The target was the tail assembly chaperone.

Target sequence: MTKNVMPSAADFKAWTQEDEDKALEALAERMKVKHLIKDDGVWFLAPHGHIYKLPLNLSIDDFVRLSDLQSNTEQIQALKDILTAFAGEDAAKELAKEPTMVPFNILNDYGELLAKIQGVELGKSSASASSSKEKTAVE

Starting minibinder: SRRAGMSIPELKRELRDALRELRRVLPDRPEVAPAKFWAAGLLGNPYATAEELDRLIDYVRRRIAAQ

Predicted starting complex, target first:
Amino acid sequence: MTKNVMPSAADFKAWTQEDEDKALEALAERMKVKHLIKDDGVWFLAPHGHIYKLPLNLSIDDFVRLSDLQSNTEQIQALKDILTAFAGEDAAKELAKEPTMVPFNILNDYGELLAKIQGVELGKSSASASSSKEKTAVE
Amino acid sequence: SRRAGMSIPELKRELRDALRELRRVLPDRPEVAPAKFWAAGLLGNPYATAEELDRLIDYVRRRIAAQ
Repeated sequence: MTKNVMPSAADFKAWTQEDEDKALEALAERMKVKHLIKDDGVWFLAPHGHIYKLPLNLSIDDFVRLSDLQSNTEQIQALKDILTAFAGEDAAKELAKEPTMVPFNILNDYGELLAKIQGVELGKSSASASSSKEKTAVE
Repeated sequence: SRRAGMSIPELKRELRDALRELRRVLPDRPEVAPAKFWAAGLLGNPYATAEELDRLIDYVRRRIAAQ
């Protein structure tokens, strides 16, 4: 728990665009979710402490349906629908109350995890290549 | 490395272009659903980093190239 210290007039005068950008980036970082994998699913921890469980074993039919979605709004709704089916309507209602960055951060991490399950880890494989064959692929 | 020096808006445009190409090559195949969820997360984030965007662009490009 941090103590709130009132800014001085000098603090306002010294405040730059760079300071503001860094502060906004720090706020965005605090809105990121954490996750762990347990019991055939992924559990996301939102900044306020709410936990959302999503499946890692999506059916082929689910993947086909989700691949038809064209907009971010449709994909947020799909996330809510998956959450409803897997964890119940109350969980989806709680997600709907989160700051808007939370569902987008869940989509970011969930999408990357699903891509990993397909056996492809694009950025990490390239950056973490330790075998001679992977070193060639990274370059 | 090809994207070194690109601004965040330029990287987001690159990602959108890559996704458009992916959908053209693999129209609505289930294999694209992870990329679409991942992209929704990054495109909806005004503080997405260049490294995060570059990682997803590389993933999408590799899926296109595998066709």

None of these binders was made or assayed; all structures and binding effects are computed predictions.

The first mutant changed the binder's aspartate 28 to phenylalanine, phenylalanine 37 to tyrosine and arginine 62 to phenylalanine. Asp28 lay near the target's like-charged Asp68, Arg62 had no steady partner, and Phe37, in helix 2, nestled among the target's Leu66, Ile82, Leu107, Tyr110 and Leu114. With these mutations in place, predicted engagement was worse than for the starting design, which remained the incumbent. No reliable pose emerged. Burying a hydroxyl in a greasy pocket may have been costly, although that mutation was not isolated.

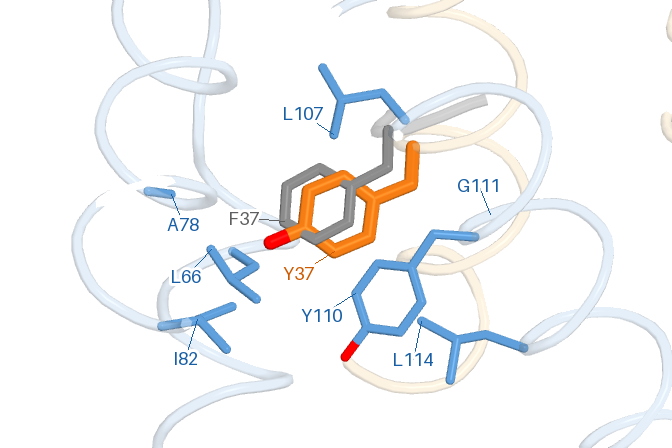
Phenylalanine 37 to tyrosine near the target's Ile82, Leu107 and Tyr110, with the old side chain gray, the new one orange and target residues blue. In every panel, a dashed line is a polar contact in that particular model; some don't hold up in repeat predictions, and the text doesn't count them.

The next mutant changed proline 34 to histidine, lysine 36 to tyrosine and tyrosine 59 to lysine. On the target, Pro34 touched Phe63, Leu114, Ala115 and Gln118, Lys36 hydrogen-bonded to the backbone of Ser67 and Leu69, and Tyr59 met Ala115 and Gln118. The computed verdict on binding was unfavorable. The binder could not be placed with confidence, leaving the cause unresolved.

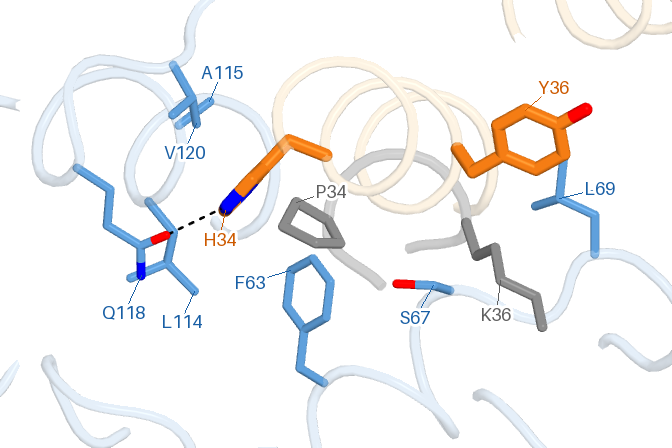
Proline 34 to histidine and lysine 36 to tyrosine, near the target's Phe63, Ser67 and Leu114.

Tyrosine 47 to phenylalanine altered a binder loop resting on the target's Leu24, Glu25 and Ala28. Predicted binding improved, and this mutant became the incumbent. Phe47 contacted the target's Leu24, Ala28 and Met101, a nonpolar patch that probably preferred a ring without a hydroxyl. The gain came despite a lost salt bridge between binder Glu52 and target Lys32.

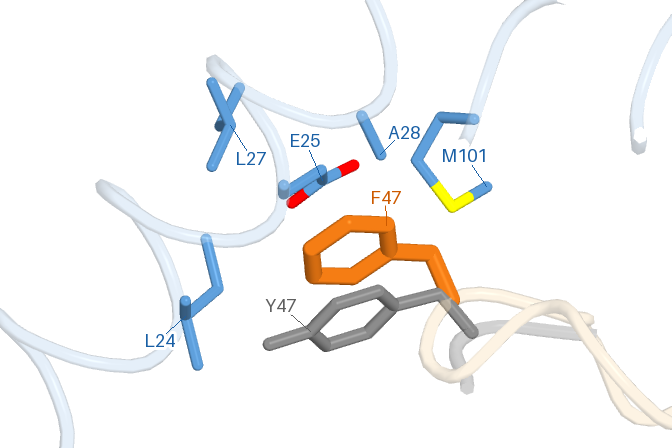
Tyrosine 47 to phenylalanine beside the target's Leu24, Ala28 and Met101.

The reversal, phenylalanine 47 to tyrosine, came with leucine 53 to isoleucine and arginine 63 to leucine in helix 3. Leu53 had no steady partner, and Arg63 grazed the target's Gln118. Swapped into the incumbent, these mutations impaired modelled binding. Tyr47 kept the ring's neighbors and Leu63 brushed the target's Leu122, but binder Glu31 stopped packing against Gln118. The restored hydroxyl plausibly contributed.

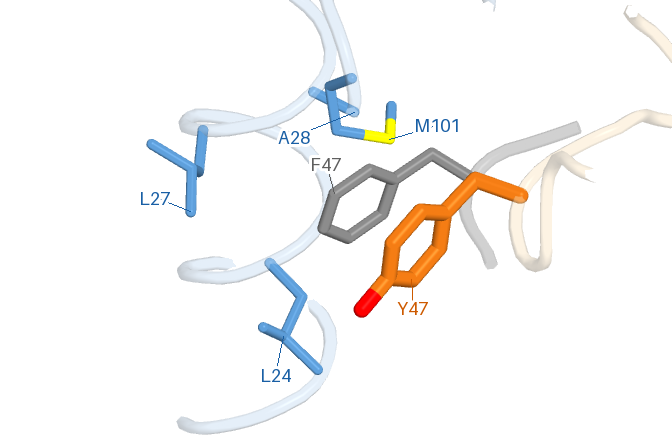
Phenylalanine 47 to tyrosine beside the target's Leu24, Ala28 and Met101.

Phenylalanine 47 to tyrosine was then combined with lysine 36 to isoleucine and tyrosine 59 to aspartate. Phe47 occupied its nonpolar patch, Lys36 skimmed the target's Gln70, and Tyr59 leaned on its Ala115. This binder was predicted to underperform the incumbent badly. Without a dependable pose, the loss could not be traced to any contact.

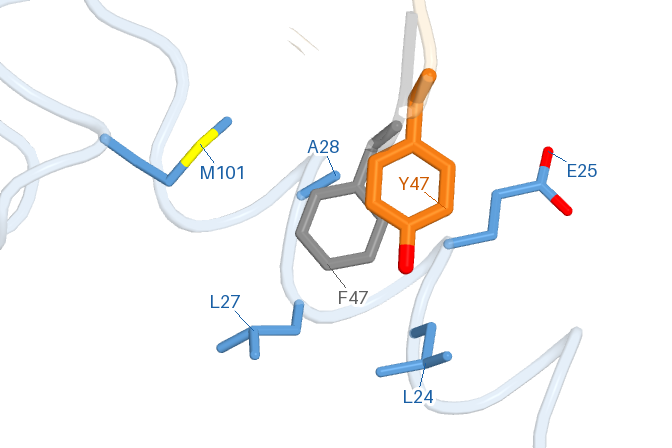
Phenylalanine 47 to tyrosine near the target's Leu24, Glu25 and Met101.

Alanine 33 to methionine and lysine 36 to alanine altered helix 2, where Ala33 touched the target's Leu66 and Lys36 scarcely reached its Gln70. With both in place, the target was engaged better in the model, and the pair was carried forward. Met33 spread across the target's Phe63, Leu66, Ser67 and Leu114, while Ala36 settled against Gln70 and binder Phe37 left Leu66. The long, flexible methionine probably filled hydrophobic space, though either mutation could have helped.

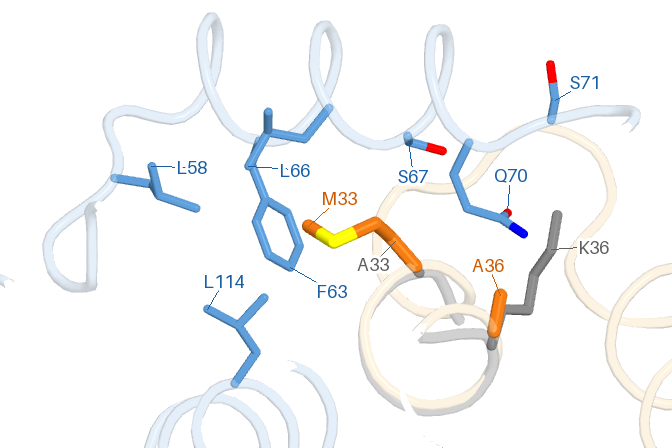
Alanine 33 to methionine and lysine 36 to alanine, with the target's Phe63, Leu66, Gln70 and Leu114.

Proline 34 to asparagine was paired with alanine 40 to serine. Pro34 sat in the target's patch around Phe63 and Leu114, and Ala40 against its Gln75. The predicted verdict was strongly unfavorable. No trustworthy pose was found, perhaps because polar groups were poorly tolerated at these close contacts.

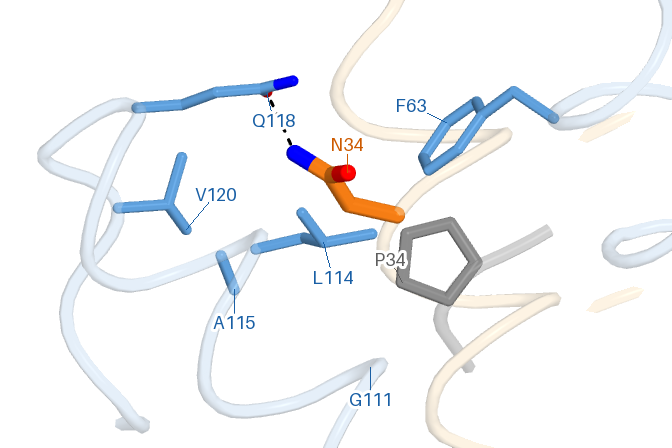
Proline 34 to asparagine among the target's Phe63, Leu114 and Ala115.

Tryptophan 38 to glutamine replaced a helix 2 residue that hydrogen-bonded to the target's Asn108 and covered its Gly111, Glu112 and Ala115. Computed binding worsened sharply, and the binder's placement became uncertain. In this sequence, the broad indole ring apparently supplied support that glutamine did not.

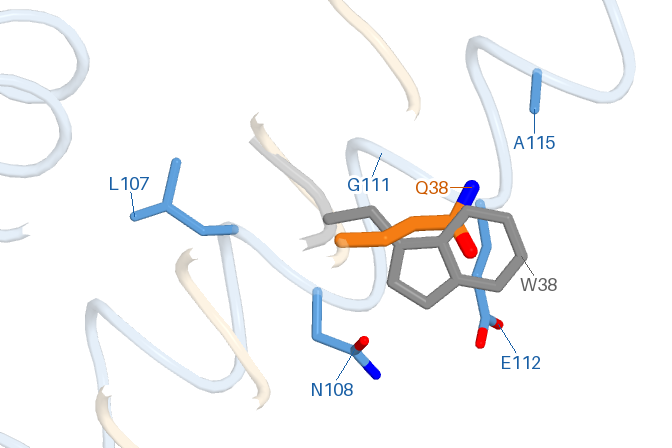
Tryptophan 38 to glutamine facing the target's Asn108, Gly111 and Glu112.

Another mutant changed glutamate 31 to isoleucine and alanine 40 to tyrosine. The Glu31 backbone hydrogen-bonded to the target's Gln118, and Ala40 abutted its Gln75. Introduced into the incumbent, the pair severely impaired predicted binding. No pose was convincing; tyrosine may have been too large for the alanine's space.

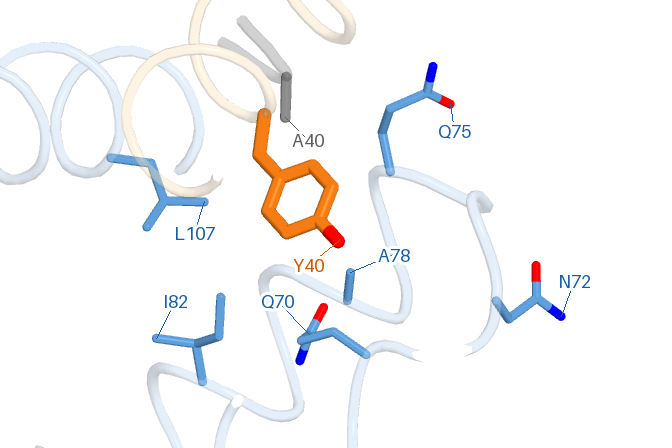
Alanine 40 to tyrosine near the target's Asn72, Gln75 and Ala78.

Glutamate 52 to glutamine neutralized a helix 3 residue that by then had no steady target contact. The mutant was predicted to roughly match the incumbent and was not kept. Gln52 also found no partner, and the loss of the hydrogen bond from binder Trp38 to target Asn108 seemed to matter little.

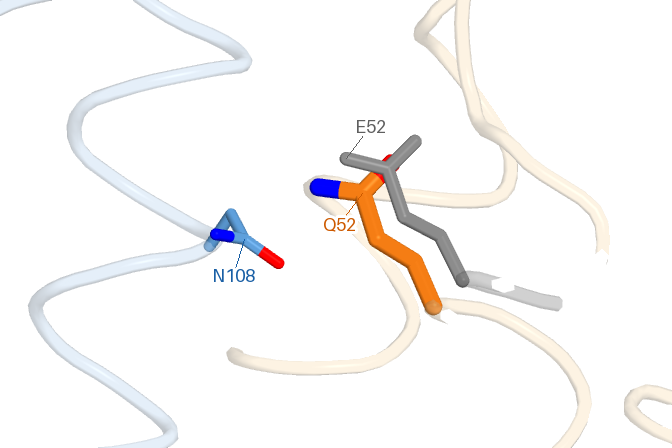
Glutamate 52 to glutamine with the target's Asn108.

Glutamate 31 to lysine and proline 34 to alanine altered two residues touching the target's Gln118, the proline also meeting its Phe63. With these in place, predicted engagement was far worse. Lys31 kept the backbone hydrogen bond and reached the target's Val120, but Ala34 retained only Leu114 and Ala115. Binder Met33 and Trp38 lost the target's Leu114 and Asn108, respectively, although Phe37 gained Leu114. The proline ring may have helped seat the whole helix.

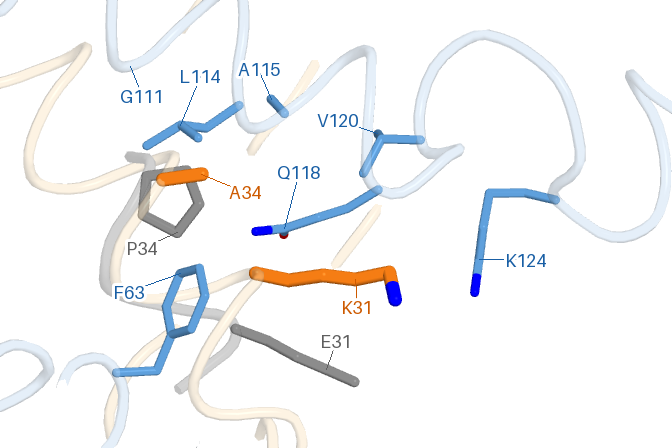
Proline 34 to alanine and glutamate 31 to lysine, near the target's Phe63, Gln118 and Val120.

Aspartate 28 to glycine, glutamate 52 to glutamine and arginine 55 to lysine came together. Of the old residues, only Arg55 had a steady contact, a salt bridge to the target's Glu112. The computed verdict was favorable, giving a new incumbent. Lys55 kept the bridge, Gln52 grazed the target's Asn108, and Gly28 brushed its Val64, Ser67 and Asp68. Removing a loop carboxylate near Asp68 may have eased repulsion, but this was not examined alone.

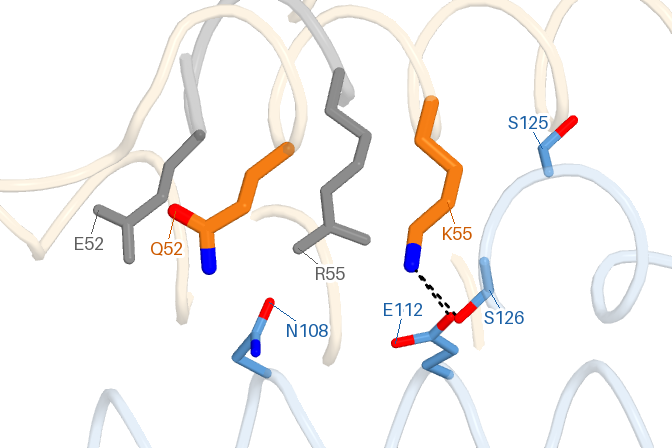
Arginine 55 to lysine and glutamate 52 to glutamine, with the target's Asn108 and Glu112.

Tryptophan 38 to glutamine returned, alongside lysine 12 to arginine in helix 1 and arginine 63 to leucine. Trp38 still lay along the target helix from Asn108 to Ala115, while the other two lacked steady partners. Predicted binding improved, and all three mutations were kept. Gln38 touched the target's Gly111 and Glu112, Leu63 lightly met its Val120 and Leu122, Arg12 stayed unengaged, and binder Lys55 lost its salt bridge. These contacts did not readily explain the gain, but the effect of Gln38 evidently depended on the surrounding sequence.

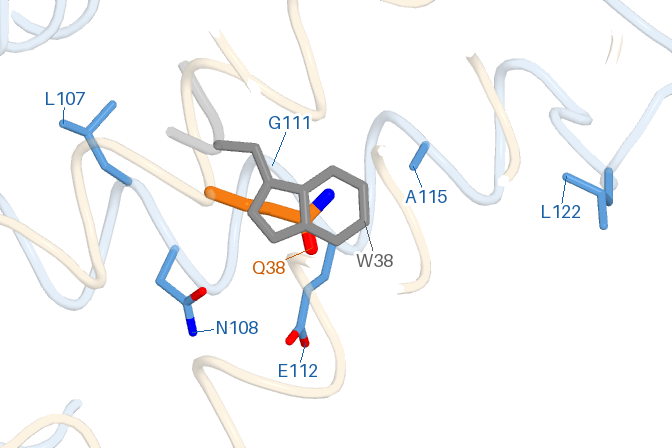
Tryptophan 38 to glutamine near the target's Gly111, Glu112 and Ala115.

The next mutant carried arginine 29 to tyrosine, alanine 40 to asparagine and glycine 44 to leucine. On the target, Arg29 skimmed Ser67, Ala40 pressed against Asn72 and Gln75, and Gly44 grazed Asn72 and Phe104. Placed in the incumbent, the mutations greatly weakened modelled binding. No reliable pose remained, possibly because larger side chains crowded this face of helix 2.

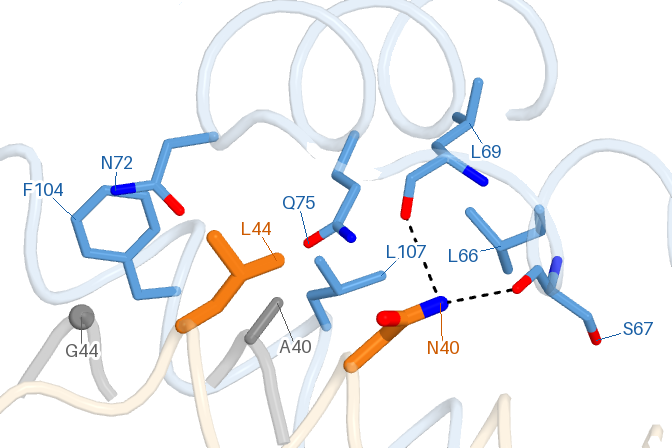
Alanine 40 to asparagine and glycine 44 to leucine, with the target's Asn72, Gln75 and Phe104.

Glutamate 31 to isoleucine, leucine 42 to tyrosine and phenylalanine 47 to tyrosine replaced residues touching the target's Val120, Asn108 and Leu24 patch, respectively. This binder was expected to fall far short of the incumbent. Its placement was too uncertain for contacts to explain why.

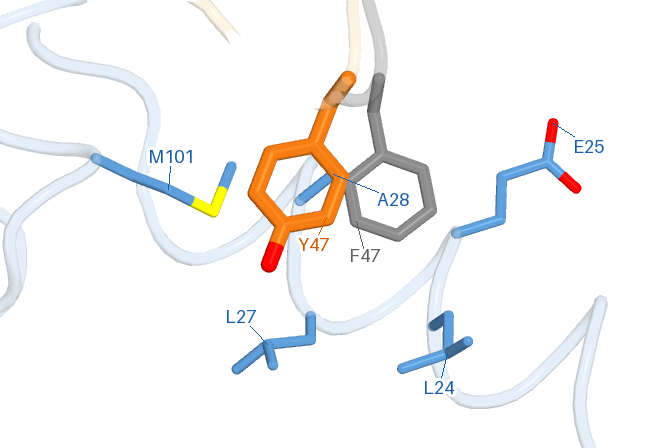
Phenylalanine 47 to tyrosine, laid onto the earlier design's pose, near the target's Leu24, Ala28 and Met101.

Proline 30 to valine was combined with phenylalanine 47 to methionine and tyrosine 59 to glutamate. On the target, Pro30 touched Val64 and hydrogen-bonded through its backbone to Gln118, Phe47 held its usual patch, and Tyr59 met Val120. With these mutations, predicted engagement was much poorer. Val30 shifted to the target's Phe63 while keeping the hydrogen bond, Met47 traded Met101 for Glu25, and Glu59 found no partner. Losing both aromatic rings may have loosened the packing.

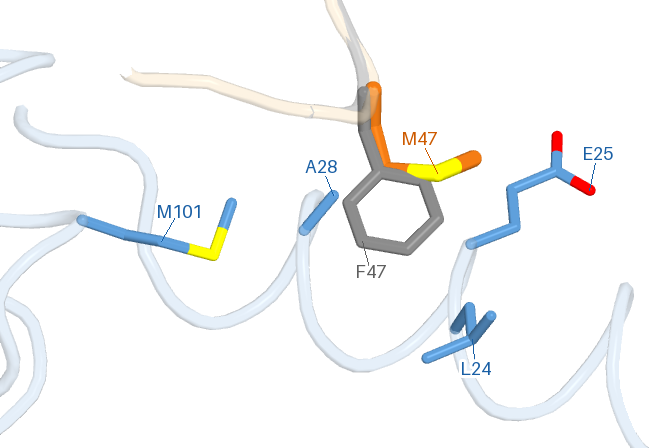
Phenylalanine 47 to methionine with the target's Leu24, Glu25, Ala28 and Met101.

Proline 30 to valine was also paired with leucine 63 to methionine, replacing residues that touched the target's Val64 and Gln118 and, lightly, its Val120 and Leu122. The computed verdict was strongly unfavorable. Val30 again moved to the target's Phe63, now without the hydrogen bond, binder Pro34 lost Phe63, and Met63 only brushed Leu122. Both valine mutants suggested that a rigid proline helped position the start of helix 2.

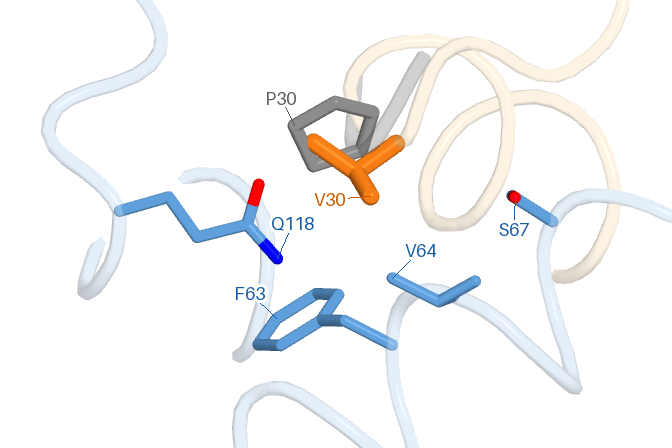
Proline 30 to valine near the target's Phe63, Val64 and Gln118.

The best design was therefore the thirteenth mutant, predicted to bind far better than the start and with a confidently modelled interface. It had accumulated Arg12, Gly28, Met33, Ala36, Gln38, Phe47, Gln52, Lys55 and Leu63.

Final sequence: SRRAGMSIPELRRELRDALRELRRVLPGRPEVMPAAFQAAGLLGNPFATAEQLDKLIDYVRRLIAAQ

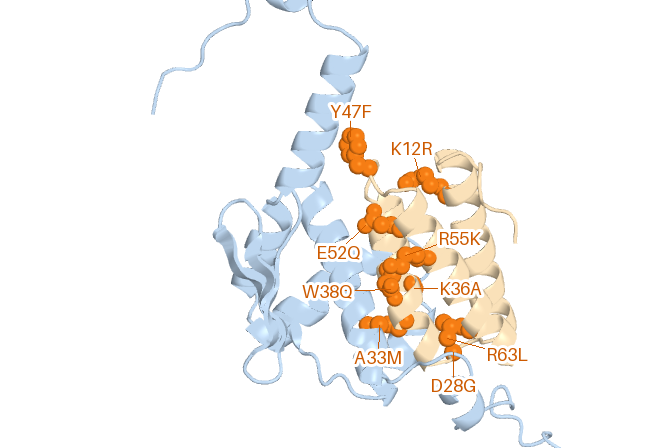
The final complex, with the target pale blue, the binder pale orange and side chains that differ from the start as orange spheres.

The predictions favored a largely hydrophobic interface carried by the binder's helix 2: Pro30 against the target's Val64, Met33 and Pro34 against its Phe63 and Leu114, and Phe37 among its Ile82, Leu107 and Tyr110. Small side chains appeared to suit binder positions 28, 36, 40 and 44, while Leu42 and Tyr59 added packing against the target's Asn108 and Val120. The clearest single gain was phenylalanine over tyrosine at binder position 47, facing the target's Leu24, Ala28 and Met101. Binder position 38 accepted glutamine only in the company of other mutations, and individual salt bridges seemed dispensable. The predictions disfavored replacing either proline, adding a hydroxyl to Phe37, putting larger or polar residues at position 40, and placing a charge at position 59, although each of these warnings rested on mutants carrying several mutations.